Biochemist: The target is bovine Spermadhesin-1: MDWLPRNTNCGGILKEESGVIATYYGPKTNCVWTIQMPPEYHVRVSIQYLQLNCNKESLEIIDGLPGSPVLGKICEGSLMDYRSSGSIMTVKYIREPEHPASFYEVLYFQDPQA

The starting minibinder is: SLSAEERAELRQRTLNYLQAVRRARRLGESAIMIRLLKEQLLFHASEWARAVAEAGIDSEDLREVEREVEEVIAQ

A model of the two together, with the target as the first chain:
Amino acid sequence: MDWLPRNTNCGGILKEESGVIATYYGPKTNCVWTIQMPPEYHVRVSIQYLQLNCNKESLEIIDGLPGSPVLGKICEGSLMDYRSSGSIMTVKYIREPEHPASFYEVLYFQDPQA
Amino acid sequence: SLSAEERAELRQRTLNYLQAVRRARRLGESAIMIRLLKEQLLFHASEWARAVAEAGIDSEDLREVEREVEEVIAQ
């Protein structure tokens, strides 16, 4: 069965042309995934539905490596879509230590520059 | 085996992605996006079906949704 790559570890470097970042249920509270595409592609991220506990959890979508400009800091919503200016995008999940992780799925895929 | 509440969550994820595929087609989203959404739909449908089977449940609801999934995937 050929599923999309599902990334459920707390963070890492993601180089597949497409995949899913899904909830990490372990004890770490700050997870950082850096999505790296070949230089001729943008990264596109799509979240169909999100309902975190907004007082305790958030996702950040970052245009580039960690520390680059933030495209959005979100905890709830639908049909949220982001496109990197270059070939790198970072997704960061944060929760309070006492709060269990909520369900989330972040789709990512390469998007040609021209 | 999962609880009834956990199985209901799997069902809802399946329905959410079924609607996501239909919406993406209606809105003219890229072929890449529609393919990714179809793969997510199949993944969650299979998780729900496994949970139903492991619980020993004879579910007409699952069979109805599986028919809708097959129709959407074939398009």

All structures and outcomes here come from computation, not experiment.

What does p.Arg23Tyr/p.Glu39Phe/p.Gln40Lys in the binder do to the strength of the complex?

Structural biologist: It is predicted to weaken it greatly. Binder Arg23 originally hydrogen-bonds to target Gln48, Glu39 rests on target Leu4, and Gln40 hydrogen-bonds to target Arg6 and Glu105. The variant has no reliable pose, so its contacts are unknown.

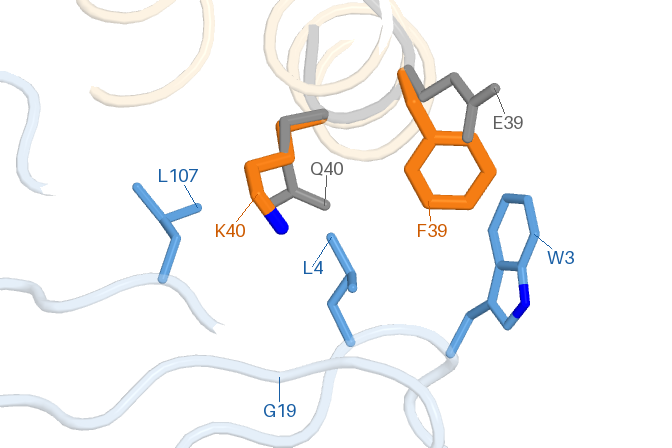
Overlaid binders show p.Gln40Lys/p.Glu39Phe, old side chains gray and new ones orange, with target Trp3, Leu4 and Leu107 in blue. Here and below, any dashes link polar atoms that lie close in one sampled model; the text follows the consensus of the predictions, so the two can differ.

Biochemist: Weaker or stronger: the binder with p.Ala20Ser/p.Glu29Lys/p.Glu39Arg/p.Gln40Phe?

Structural biologist: Much weaker, in the prediction, and the pose shifts. Lys29 in the binder's loop gives up the salt bridge to target Arg44, while Phe40 packs without glutamine's hydrogen bonds. Those losses may outweigh Ser20's new bond to target Gln48.

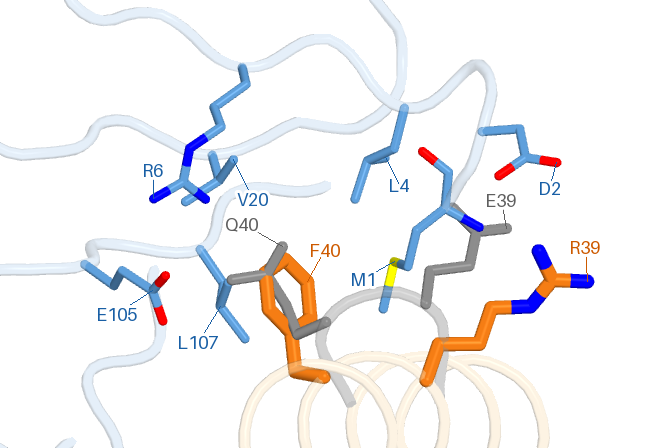
Replacements p.Gln40Phe/p.Glu39Arg appear with target Met1, Leu4, Val20 and Glu105.

Biochemist: How should p.Arg23His/p.Met33Ala/p.Glu39Tyr/p.Gln40Val rank against the starting design?

Structural biologist: Far below it in predicted binding. Alanine removes most of binder Met33, which lies against target Ser46 and Phe109, but without a dependable pose I cannot assign a cause.

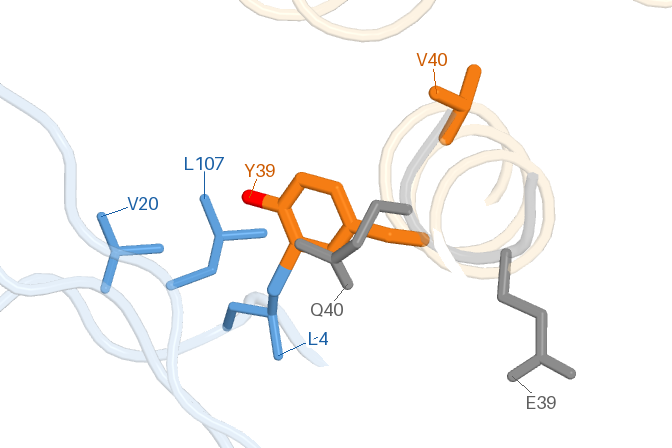
An overlay shows p.Glu39Tyr/p.Gln40Val with target Leu4, Val20 and Leu107.

Biochemist: What does p.Arg23Thr/p.Ile32Phe/p.Leu36Tyr/p.Phe43Glu do to the complex?

Structural biologist: It sharply weakens the modelled complex, leaving the binder's placement uncertain. Ile32 and Leu36, on the binder's second helix, originally cover target Phe109, where larger rings might fit poorly.

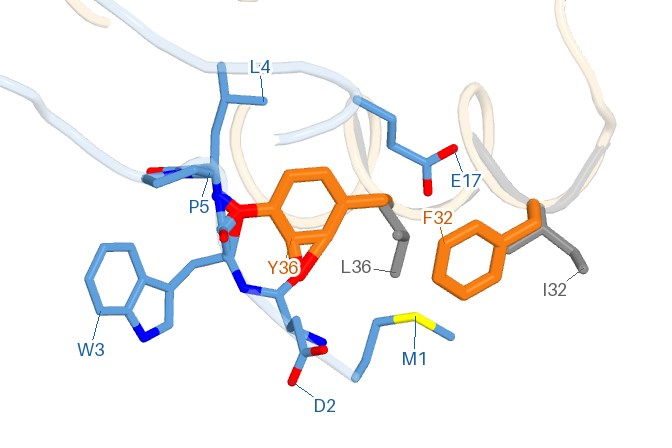
Superimposed binders show p.Leu36Tyr/p.Ile32Phe with target Trp3, Leu4 and Glu17.

Biochemist: Is the binder weaker or stronger with p.Ala20Val/p.Phe43Asp/p.Ser46Gln?

Structural biologist: Much weaker, as computed. Binder Val20 still meets target Gln48, Asp43 gains a salt bridge to target Arg6, and Gln46 makes no lasting contact. However, binder Arg23 loses its bond to target Gln48, and Met33 and Leu36 lose some packing. These changes do not clearly explain so large a drop.

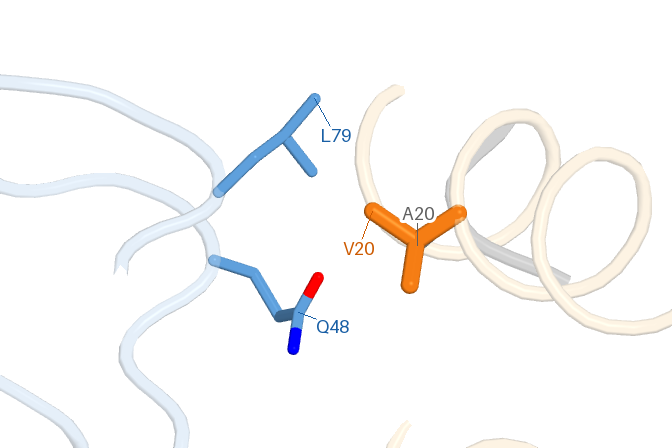
Replacement p.Ala20Val appears with target Gln48 and Leu79.

Biochemist: Where does p.Tyr17His/p.Glu29Asp/p.Ile32Asn/p.Glu39Leu rank against the start?

Structural biologist: Far below it in predicted binding, with no trustworthy pose. Binder Tyr17 originally hydrogen-bonds to target Glu105, and Glu29 pairs with target Arg44. The shorter histidine and aspartate may not reach those partners.

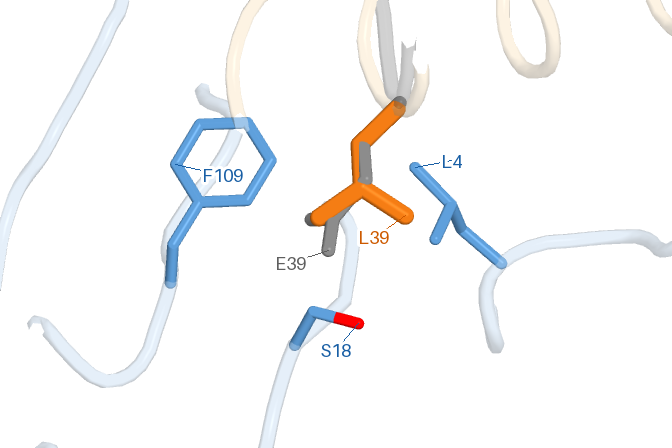
An overlay shows p.Glu39Leu with target Leu4, Ser18 and Phe109.

Biochemist: How does p.Leu37Gly/p.Glu39Arg/p.Phe43Arg affect the complex?

Structural biologist: It is expected to weaken it severely, and the pose is unresolved. Glycine removes the binder side chain that rests on target Gln48 and may loosen the helix. Binder Arg43 could also repel target Arg6, which the phenylalanine packs against.

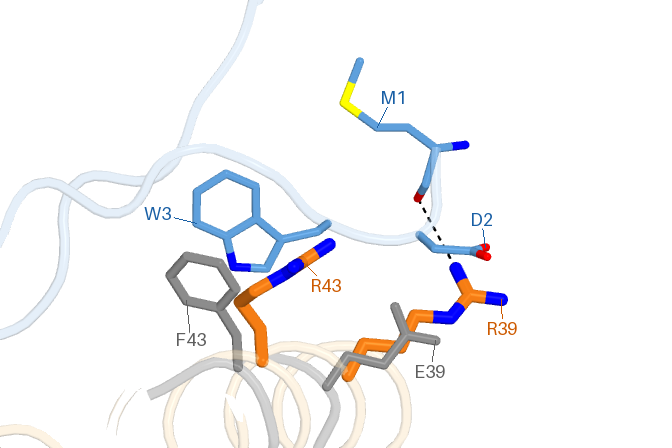
Superimposed binders show p.Glu39Arg/p.Phe43Arg with target Met1, Asp2 and Trp3.

Biochemist: Weaker or stronger with p.Arg13Met/p.Ala20Asn/p.Met33Ser?

Structural biologist: Far weaker, by prediction. Binder Ser33 keeps methionine's contact with target Phe109 but not with target Ser46. Binder Asn20 hydrogen-bonds to target Gln48 as Arg23 lets go, and Gln40 loses its bond to target Arg6. Extra packing by binder Met13 apparently cannot compensate.

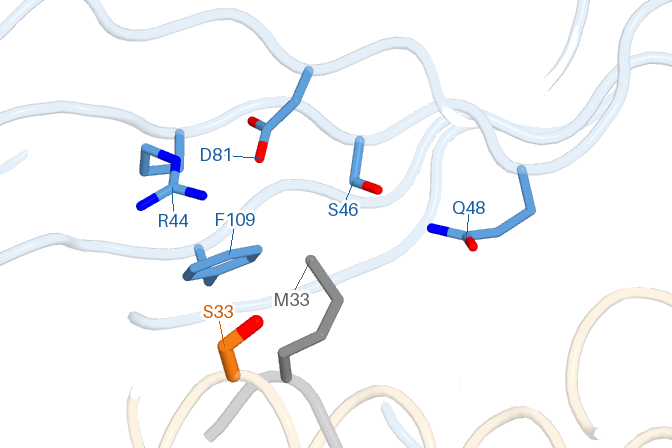
Replacement p.Met33Ser appears with target Ser46, Gln48 and Phe109.

Biochemist: How should p.Ile32Leu/p.Gln40Leu/p.Trp48Tyr rank against the start?

Structural biologist: Far below it in computed binding, with no reliable placement. Leucine cannot reproduce binder Gln40's hydrogen bonds. Binder Trp48 has no steady target contact to lose, so any effect there may be indirect.

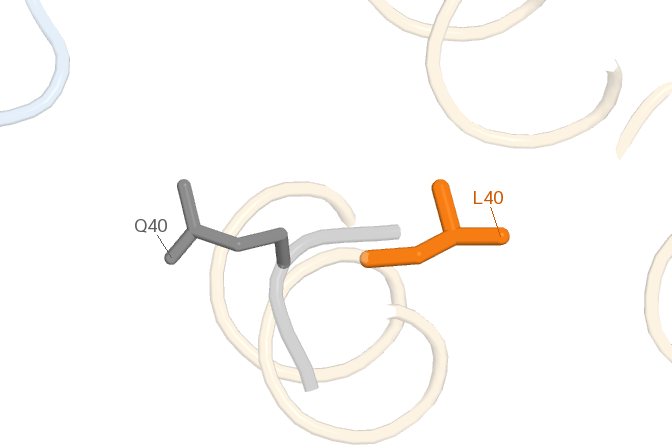
An overlay shows p.Gln40Leu, with no target residue near enough to draw.

Biochemist: What does p.Glu39Arg/p.Gln40Val/p.Phe43Glu do to the strength of the complex?

Structural biologist: It strengthens it in the prediction, making this the best design so far. Binder Arg39 keeps the contact with target Leu4 and adds a salt bridge to target Asp2, while Glu43 swaps packing for a salt bridge with target Arg6. That pairing may offset Val40, which only grazes the target. Each replacement also occurs in a much poorer variant, so context seems to matter.

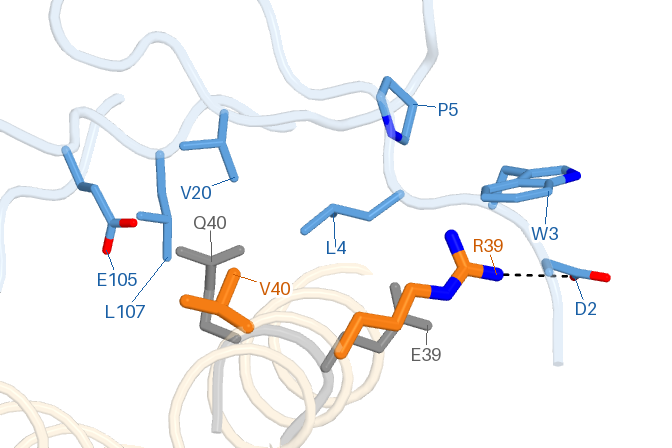
Replacements p.Gln40Val/p.Glu39Arg appear with target Asp2, Leu4, Val20 and Glu105.

Biochemist: Is that design weaker or stronger with p.Ile32His/p.Arg35Tyr/p.Leu36Thr?

Structural biologist: Neither, as modelled, so these are not kept. Binder His32 leaves target Gln110 and hydrogen-bonds to target Asp2 and Ser18. This may balance reduced packing at binder position 36 and the salt bridges lost from positions 35 and 43.

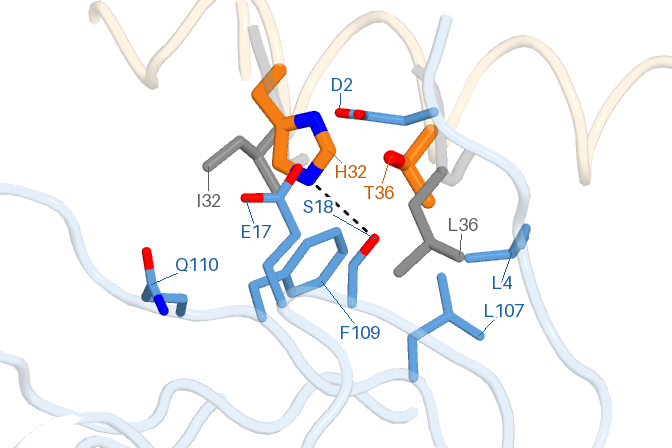
Replacements p.Leu36Thr/p.Ile32His appear with target Asp2, Leu4, Ser18 and Phe109.

Biochemist: Where does p.Arg13Tyr/p.Tyr17Ala/p.Ile32Met/p.Leu42Lys rank against the best design so far?

Structural biologist: Far below it in predicted binding, with a shifted pose. Binder Ala17 loses tyrosine's hydrogen bond to target Glu105 and its packing against target Leu107. That plausibly outweighs binder Tyr13 reaching target Tyr49 and Lys42 reaching target Trp3.

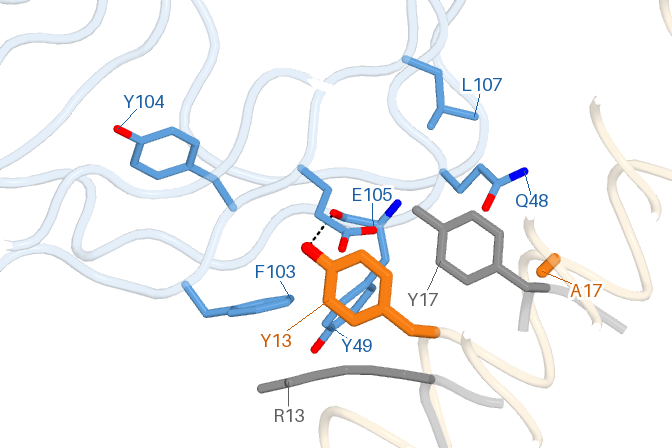
Replacements p.Arg13Tyr/p.Tyr17Ala appear with target Gln48, Tyr49, Phe103 and Glu105.

Biochemist: What does p.Arg13Trp/p.Arg35Tyr/p.Arg39Trp/p.Val40Phe do to the complex?

Structural biologist: It greatly weakens predicted binding, and no convincing pose emerges. Aromatic rings cannot replace the salt bridges from binder Arg35 and Arg39 to target Glu17 and Asp2, and their bulk may crowd the interface.

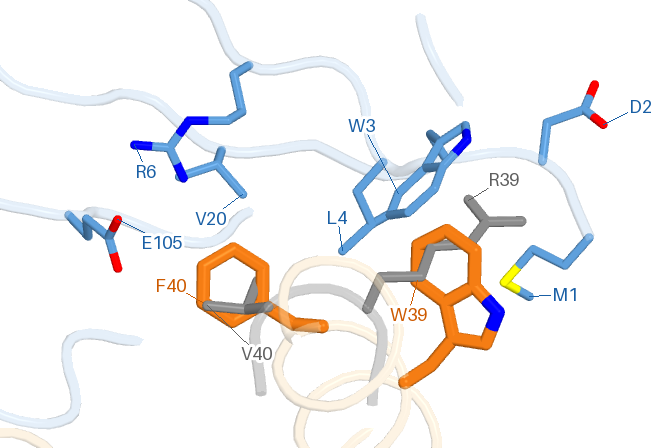
Replacements p.Arg39Trp/p.Val40Phe appear with target Asp2, Leu4 and Val20.

Biochemist: Weaker or stronger with p.Met33Tyr/p.Lys38Arg/p.Glu71Arg?

Structural biologist: Neither: predicted binding is about the same, so none is carried forward. Binder Tyr33 stays against target Phe109 and adds hydrogen bonds to target Ser46 and Gln48, while binder Arg23 slips off target Leu79. Binder positions 38 and 71 have no steady target contact before or after.

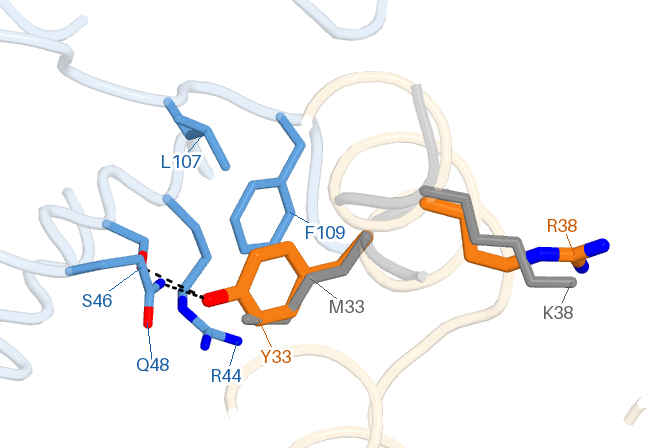
Replacements p.Met33Tyr/p.Lys38Arg appear with target Ser46, Gln48 and Phe109.

Biochemist: How should p.Glu29Ala/p.Leu36Thr/p.Leu42Trp/p.His44Lys rank?

Structural biologist: Far below the best design so far, as computed. Binder Ala29 loses the salt bridge to target Arg44. Binder Lys44 pairs with target Glu105, histidine's former partner, but brings positive charge beside target Arg6, whose bridge to binder Glu43 disappears. Poorer charge matching is a plausible cause.

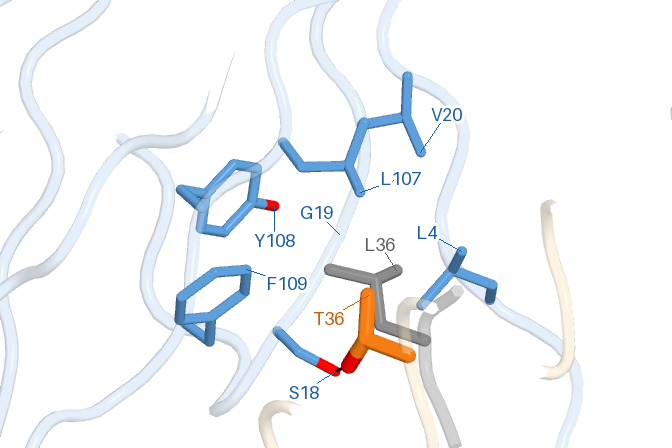
Replacement p.Leu36Thr appears with target Leu4, Ser18, Leu107 and Phe109.

Biochemist: How does p.Leu36Val/p.Val40Gln/p.Glu43Tyr/p.His44Trp affect the complex?

Structural biologist: It slightly strengthens the modelled complex, giving a new best design so far. Binder Val36 keeps target Leu107 and Phe109 covered, and the restored Gln40 packs more fully than valine and hydrogen-bonds to target Glu105. Binder Tyr43 trades a salt bridge for packing against target Trp3 and Arg6, while Trp44 keeps histidine's hydrogen bond and reaches target Phe103. Fuller packing may explain the gain.

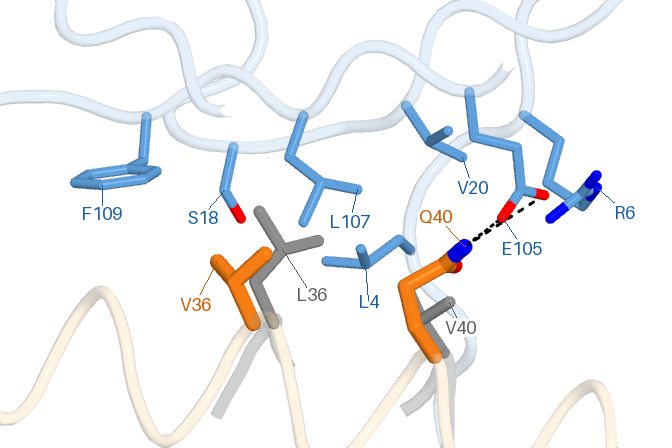
Replacements p.Leu36Val/p.Val40Gln appear with target Leu4, Val20, Glu105 and Leu107.

Biochemist: Is this design weaker or stronger with p.Arg13Phe/p.Tyr43Lys/p.Ser46Trp?

Structural biologist: Weaker, by prediction. Binder Lys43 replaces aromatic packing with a like charge near target Arg6, and Trp46 loses serine's contact with target Trp3. Binder Phe13 adds contact with target Tyr49, apparently too little to compensate.

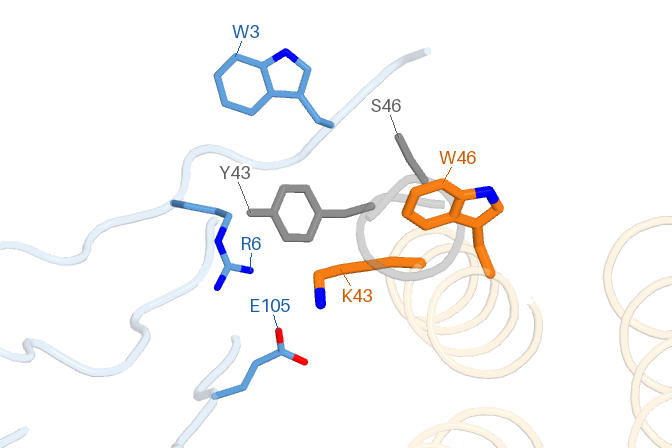
Replacements p.Tyr43Lys/p.Ser46Trp appear with target Trp3, Arg6 and Glu105.

Biochemist: Where does p.Asn16Ile/p.Leu27Gln/p.Met33Tyr rank against the best design so far?

Structural biologist: Slightly above it in predicted binding, so all are kept. Binder Ile16 rests against target Tyr49, where asparagine has no steady contact, and Gln27 stays off the target. Binder Tyr33 again hydrogen-bonds to target Ser46 and Gln48, but it also occurs in a variant with no gain, so it cannot take sole credit.

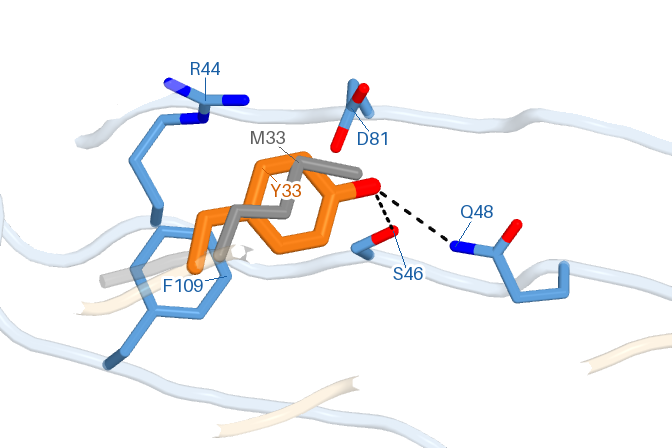
Replacement p.Met33Tyr appears with target Ser46, Gln48 and Phe109.

Biochemist: What does p.Ala20Ser/p.Ile32Gly/p.Gln40Leu/p.Trp44Tyr do to that complex?

Structural biologist: It is predicted to weaken it greatly. Binder Gly32 loses contact with target Phe109, as does Val36. Binder Leu40 packs like glutamine but cannot hydrogen-bond to target Glu105, and Tyr44 leaves target Phe103. New hydrogen bonds from binder Ser20 and Tyr44 seem insufficient to repay this.

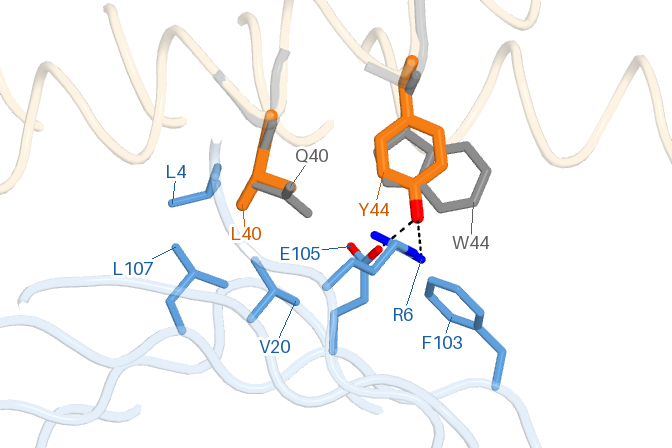
Replacements p.Gln40Leu/p.Trp44Tyr appear with target Arg6, Val20, Phe103 and Glu105.

Biochemist: Which design is best overall?

Structural biologist: The one carrying p.Asn16Ile/p.Leu27Gln/p.Met33Tyr/p.Leu36Val/p.Glu39Arg/p.Phe43Tyr/p.His44Trp, which ranks far above the start and has a confidently predicted interface: SLSAEERAELRQRTLIYLQAVRRARRQGESAIYIRVLKRQLLYWASEWARAVAEAGIDSEDLREVEREVEEVIAQ

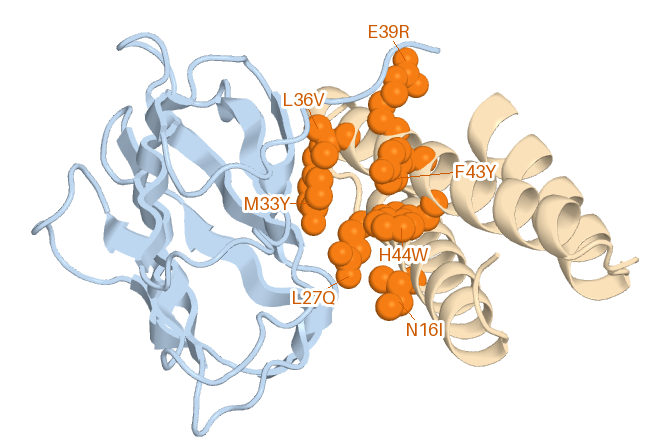
The whole final complex shows the target in pale blue and the binder in pale orange, with side chains that differ from the start as orange spheres.

Biochemist: So what does this target want from a binder?

Structural biologist: The predictions favor a helix that covers the target's hydrophobic strand residues while satisfying their polar neighbors. Aliphatic side chains at binder positions 32 and 36 cover target Phe109, and tyrosine at 33 adds bonds to target Ser46 and Gln48. Glutamine at binder position 40 lies against target Leu4, Val20 and Leu107, and joins binder Tyr17 and Trp44 in hydrogen-bonding to target Glu105.

Around that center, they favor binder Arg39 and Tyr43 against the target's N-terminal loop, and Glu29 opposite target Arg44. On the binder's first helix, Arg13, Ile16, a small Ala20 and Arg23 meet target Phe103, Tyr49, Gln48 and Leu79, respectively.

They disfavor positive charge at binder positions 43 and 44 near target Arg6, lysine, leucine or phenylalanine at 40, glycine in the second helix, and giving up Tyr17 or Glu29. Every variant combines several replacements, so each of these preferences remains an inference.